The starting design is a 64-residue helical minibinder set against a lactoylglutathione lyase family protein from Actinomycetes.

Target: MCLVISTARGPSPGCLDGGPHPAVPAAREQRMVLQRLEVGLVSTDGGLAEFYAKVLELELLPPLAAGPGVVHRAQGAGNTIKVMVPGNAPEIAEPVWPFFAATGLRYLTVHTSDLDGVITRATALGGRVKHGPISLSPSVRMAVLLDPDGNVLEVVAQTP

Starting design: MSDLEKLLEIFDEINENYYSNYEEIFEEFKKEVLENKDDEEKMKEFLEILEKPRDFYKNIYEDR

The binder's second and third helices cover the target's strands, gathering nonpolar side chains around target Leu136 and neighbouring Pro138. From a binder loop, Asn21 and Tyr22 hydrogen-bond to target Tyr107 and Glu154, respectively. Nothing here has been made or tested; structures and outcomes alike are computed. Each candidate carries edits to the template, the best binder so far.

Would you expect Tyr19Val with Phe56Val to loosen the binder's modelled hold?

Prediction: Yes, it loosens. Val19 loses the tyrosine's contact with target Phe100, while Val56 still meets target His131 and Ile134 with a smaller side chain. Reduced nonpolar coverage may be the cost, but the edits are not separated.

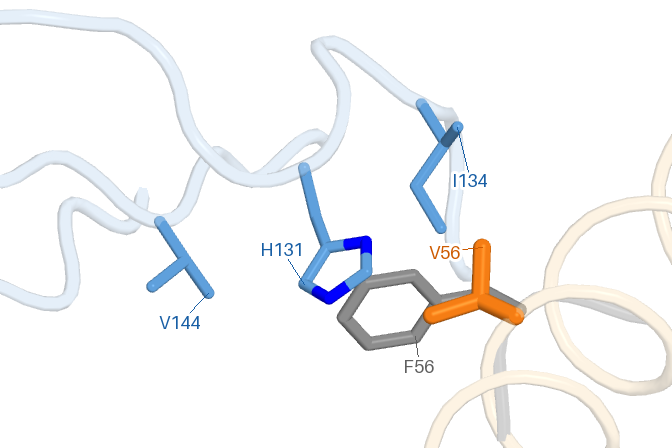
Phe56Val beside target His131 and Ile134, with the old side chain gray, the new one orange and target residues blue. Only one of the repeated predictions is pictured each time, with dashes for its possible hydrogen bonds; only those that persist from model to model count as bonds in the text.

Do Tyr22Phe, Ile49His and Phe56Tyr together hurt or help predicted binding?

Prediction: They hurt greatly. In the template, Tyr22 bonds to target Glu154, Ile49 lies against target Pro138, and Phe56 covers target Ile134. The candidate cannot be placed reliably, so there are no new contacts to explain the loss.

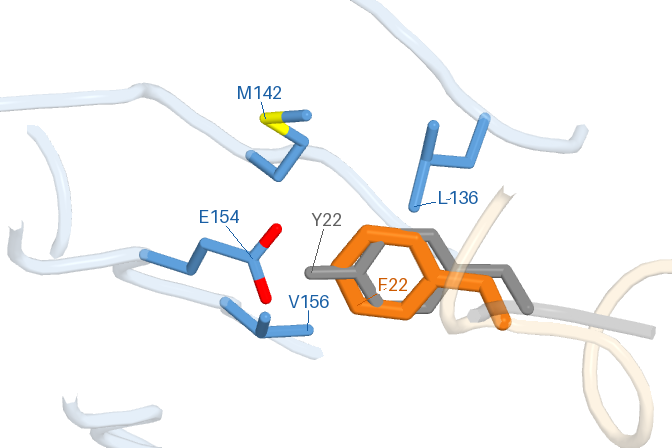
Tyr22Phe among target Leu136, Met142, Glu154 and Val156.

Does Phe26Lys with Phe56Tyr compromise computed binding relative to the template?

Prediction: Yes, it compromises it. Lys26 gives up the ring's contact with target Leu136, a nonpolar partner probably ill suited to a charge. Tyr56 gains a hydrogen bond to the backbone of target Gly132, but the binder shifts and its loop loses the bonds to target Tyr107 and Glu154.

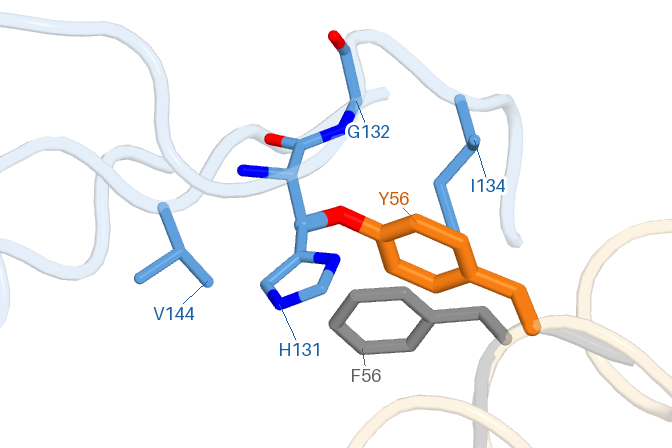
Phe56Tyr near target His131, Gly132 and Ile134.

Which label fits the expected effect of Tyr19Phe, Asn21Asp and Glu32Ile: beneficial, detrimental or neutral?

Prediction: Neutral, so the template stays. Phe19 leans on target Phe99 instead of Phe100. Asp21 keeps the bond to target Tyr107, though its negative charge sits near that of target Glu154. Ile32 forfeits only a glancing touch on target Pro138.

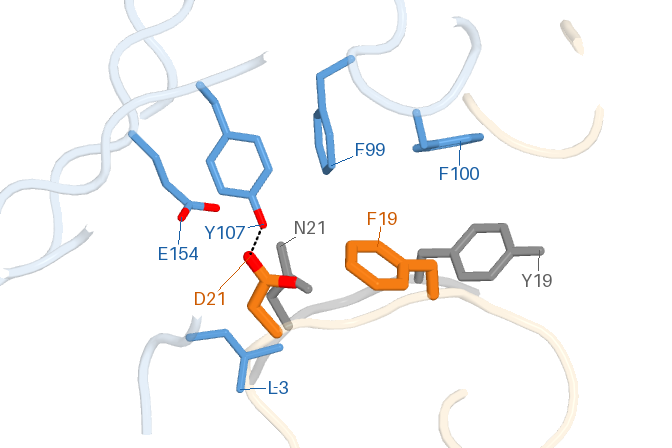
Asn21Asp and Tyr19Phe with target Phe99, Phe100, Tyr107 and Glu154.

How would Asn21Tyr with Phe26Leu change the modelled interaction?

Prediction: It would weaken it severely. The edits replace a small hydrogen-bonding partner of target Tyr107 and a ring resting on target Leu136. No dependable bound arrangement emerges, leaving the cause unresolved.

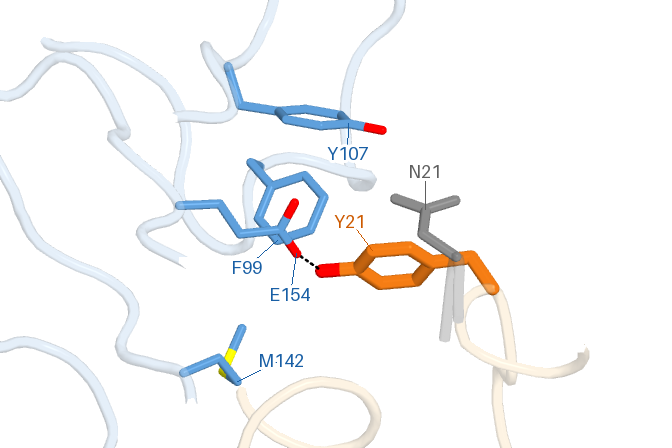
Asn21Tyr near target Phe99, Tyr107 and Glu154.

Can you tell whether Ser20Thr with Pro53Ala improves or worsens predicted binding?

Prediction: It improves it greatly, and this candidate becomes the template. Binder position 20 has no lasting target contact either way. Ala53 touches target Leu136 as the proline does, and binder Tyr57 now joins it, while binder Phe56 extends to target Gly132 and Met142. Binder Ile60 leaves target Pro98 and Phe100. Proline interrupts a helix's backbone hydrogen bonding, so removing it may let the third helix settle better, although neither edit is tried alone.

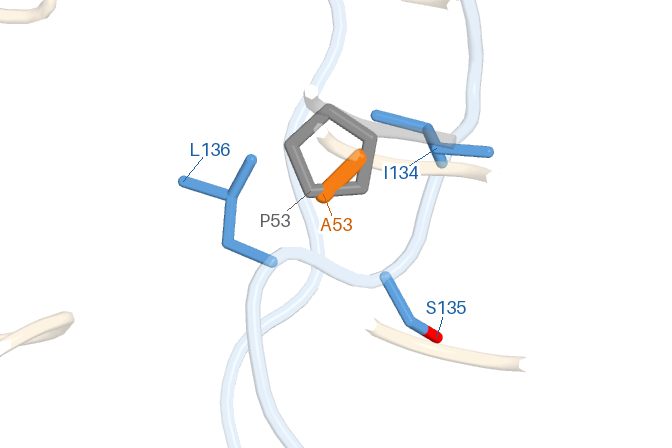
Pro53Ala beside target Ile134, Ser135 and Leu136.

Would you expect Ile49Val with Asp63Asn to loosen the computed hold?

Prediction: Yes, it loosens. Ile49 spans target Ser135, Ser137 and Pro138, whereas the shorter valine reaches only Ser137. The template's Asp63 forms a salt bridge with target Lys130 and hydrogen bonds to target His131 and, through its backbone, Trp97. Uncharged Asn63 keeps none of these. Either loss could matter.

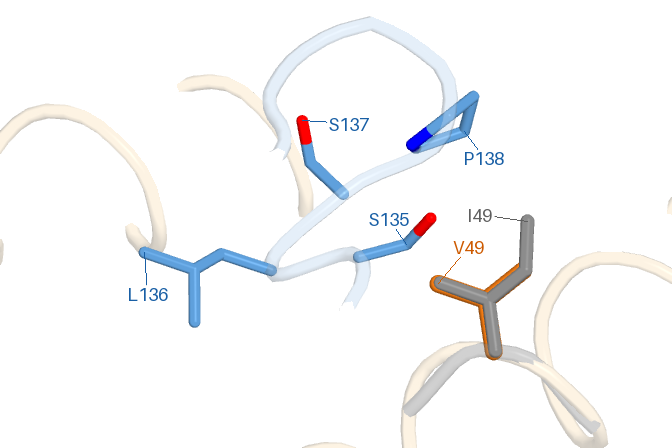
Ile49Val alongside target Ser135, Ser137 and Pro138.

Do Ile49Tyr, Phe56Leu and Ile60Ser hurt or help modelled binding?

Prediction: They hurt badly. Tyr49 loses target Ser137, Leu56 no longer reaches target Gly132 or Met142, and small, polar Ser60 only grazes target His131. All lie on the binder's third helix, which plausibly fits the strands less closely as a result.

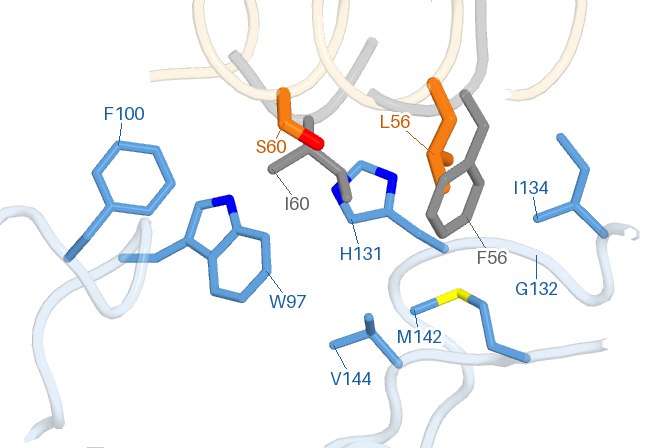
Phe56Leu and Ile60Ser with target His131, Gly132, Ile134 and Met142.

Does Phe29Ile with Asp63Leu compromise predicted binding?

Prediction: Yes, by a large margin. Ile29 retains target Leu136 and Ser137 but falls short of Pro138. Leu63 cannot form the salt bridge to target Lys130, and the hydrogen bonds there go too. This again suggests that binder Asp63 is useful, though the missing ring may share the blame.

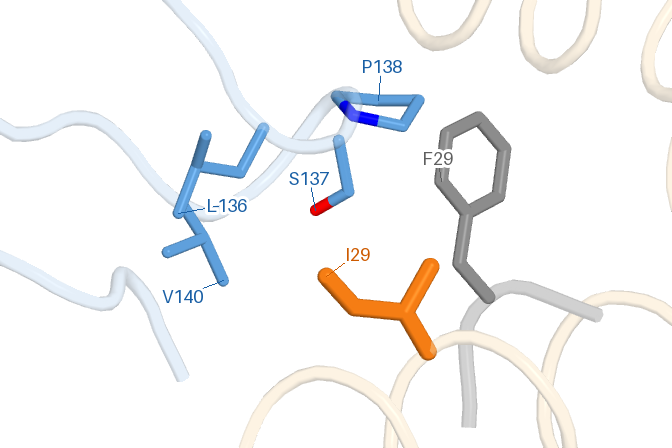
Phe29Ile near target Leu136, Ser137 and Pro138.

Is Ile49Tyr with Phe56Leu expected to be beneficial, detrimental or neutral?

Prediction: Strongly detrimental. Tyr49 again misses target Ser137, Leu56 keeps target Met142 but loses Gly132, and binder Asp63 drops its hydrogen bonds. The pair is therefore damaging even without Ile60Ser. Both replacements still offer nonpolar surface, which suggests that shape matters here.

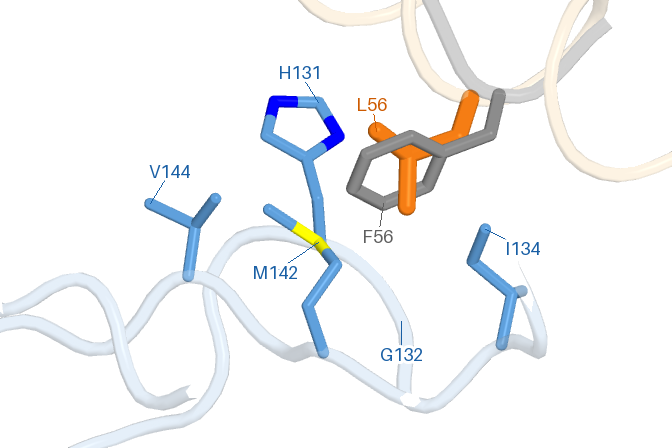
Phe56Leu beside target His131, Gly132, Ile134 and Met142.

How would Tyr22Phe with Ile25Val change the computed interaction?

Prediction: It would strengthen it, and both edits enter the template. Phe22 still nestles against target Leu136, Met142, Glu154 and Val156. Its hydroxyl is gone, and binder Asn21 takes up a hydrogen bond to target Glu154 instead. Val25 preserves the contact with target Val140. The hydroxyl appears dispensable, but these contacts do not clearly explain the gain.

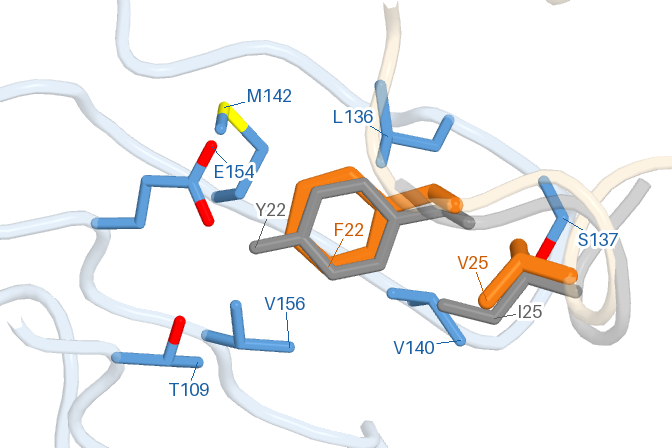
Tyr22Phe and Ile25Val with target Leu136, Val140, Met142 and Glu154.

Can you tell whether Tyr19Val, Asn21Asp and Glu23Gln improve or worsen modelled binding?

Prediction: They improve it, and all are carried forward. Val19 holds on to target Phe100 this time, and binder Ile60 returns to it. Asp21 bonds to and rests on target Tyr107, but loses the bond to target Glu154 and brings a like charge near it. Gln23, like the glutamate, makes no persistent contact. Removing that charge might offset the new aspartate, but no single edit can be credited.

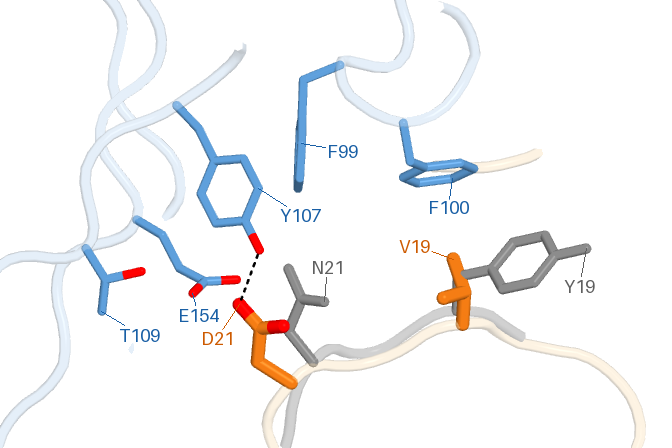
Asn21Asp and Tyr19Val near target Phe100, Tyr107 and Glu154.

Would you expect Phe46Val, Ile49Ser and Ile60Tyr to loosen the predicted hold?

Prediction: Yes, it loosens sharply. Val46 and Ser49 both abandon target Pro138, and the serine merely brushes target Ser135. The larger Tyr60 adds contacts with target Phe99 and Val144, but these apparently cannot make up for stripping nonpolar cover from around the proline.

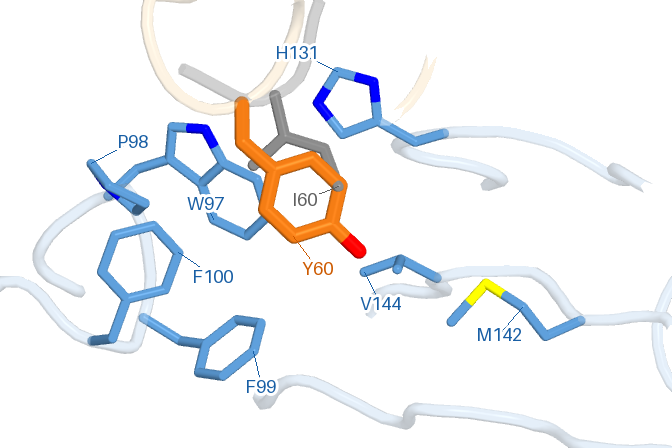
Ile60Tyr among target Phe99, Phe100, His131 and Val144.

Do Phe22Arg, Met43Leu and Tyr61Asn hurt or help computed binding?

Prediction: Neither, and the template is retained. Arg22 lies against target Leu136, Met142 and Val156, its long chain perhaps standing in for the ring, and forms a salt bridge with target Glu154. Asn61 still touches target Phe100, and binder position 43 stays out of the interface. Losses elsewhere, including binder Asp63's backbone bond to target Trp97, may cancel any benefit.

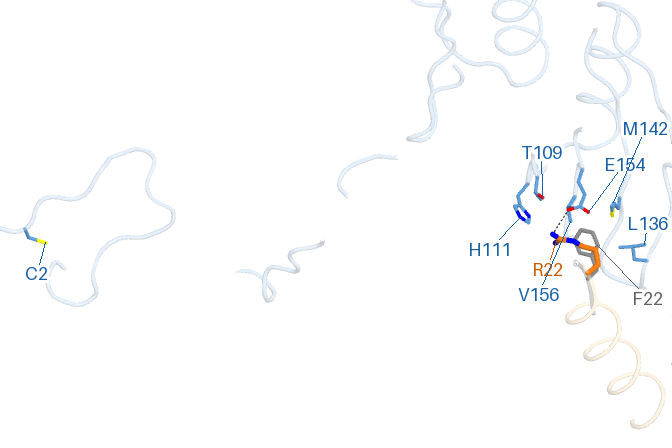
Phe22Arg with target Leu136, Met142, Glu154 and Val156.

Does Phe22Gln with Tyr61Asn compromise predicted binding?

Prediction: No, it roughly matches the template, which stays. Gln22 keeps target Leu136 and exchanges contact with target Met142 and Val156 for a hydrogen bond to Glu154, while Asn61 remains on target Phe100. The mixed nonpolar and acidic surface facing binder position 22 seems to accept several chemistries.

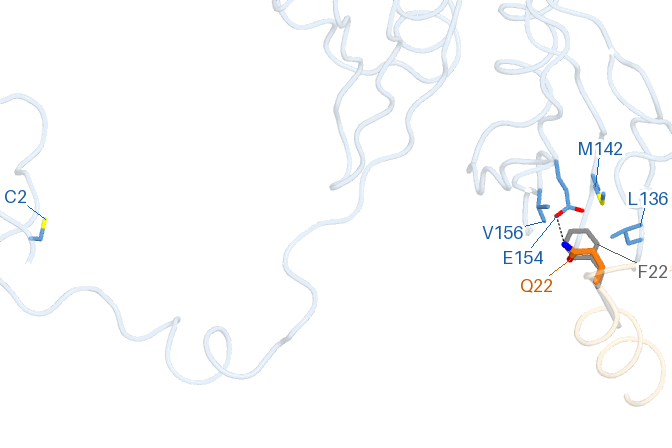
Phe22Gln near target Leu136, Met142, Glu154 and Val156.

Which label fits the modelled effect of Phe22Gln, Glu28Lys and Tyr61Asn: beneficial, detrimental or neutral?

Prediction: Neutral, so the edits are not kept. Binder position 28 has no sustained target contact with either charge, and Asn61 again meets target Phe100. Gln22 now touches only target Leu136, suggesting that its bond to target Glu154 is not essential.

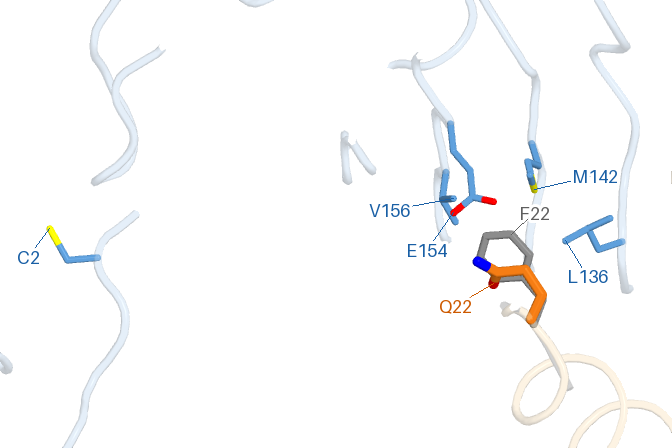
Phe22Gln beside target Leu136, Met142 and Glu154.

The best design overall carries Tyr19Val, Ser20Thr, Asn21Asp, Tyr22Phe, Glu23Gln, Ile25Val and Pro53Ala. It is predicted to bind far better than the starting design, and its interface is modelled with confidence.

Final design: MSDLEKLLEIFDEINENYVTDFQEVFEEFKKEVLENKDDEEKMKEFLEILEKARDFYKNIYEDR

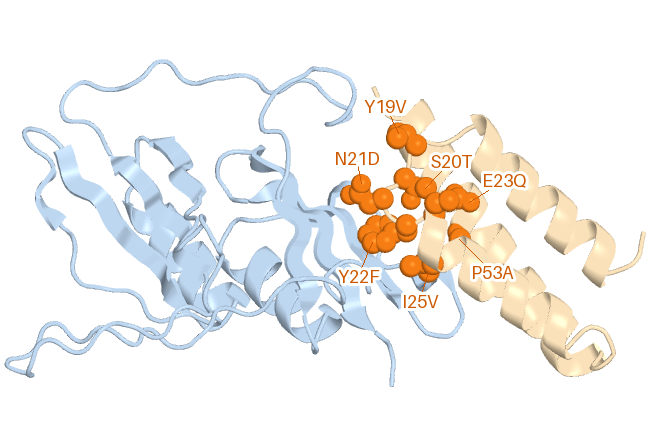
The whole final complex, with the target pale blue, the binder pale orange and side chains that differ from the start as orange spheres.

The predictions favor a binder that wraps target Leu136 and Pro138 in large nonpolar side chains: phenylalanines at binder positions 26, 29 and 46, and isoleucine at 49. They also favor binder Phe56 across target His131, Ile134 and Met142, Ile60 against target Phe100 and His131, and Asp63 paired with target Lys130. The largest predicted gain comes with alanine replacing the helical proline at 53, alongside Thr20.

The binder's loop is more forgiving. Valine can serve at 19, asparagine or aspartate at 21 reaches target Tyr107, and position 22 accepts a ring, arginine or glutamine. Because the edits always come in groups, the cautions are inferences: avoid shrinking the rings at 26, 29, 46 and 56, putting a charge at 26 or a hydroxyl at 56, reshaping Ile49, or removing the negative charge at 63.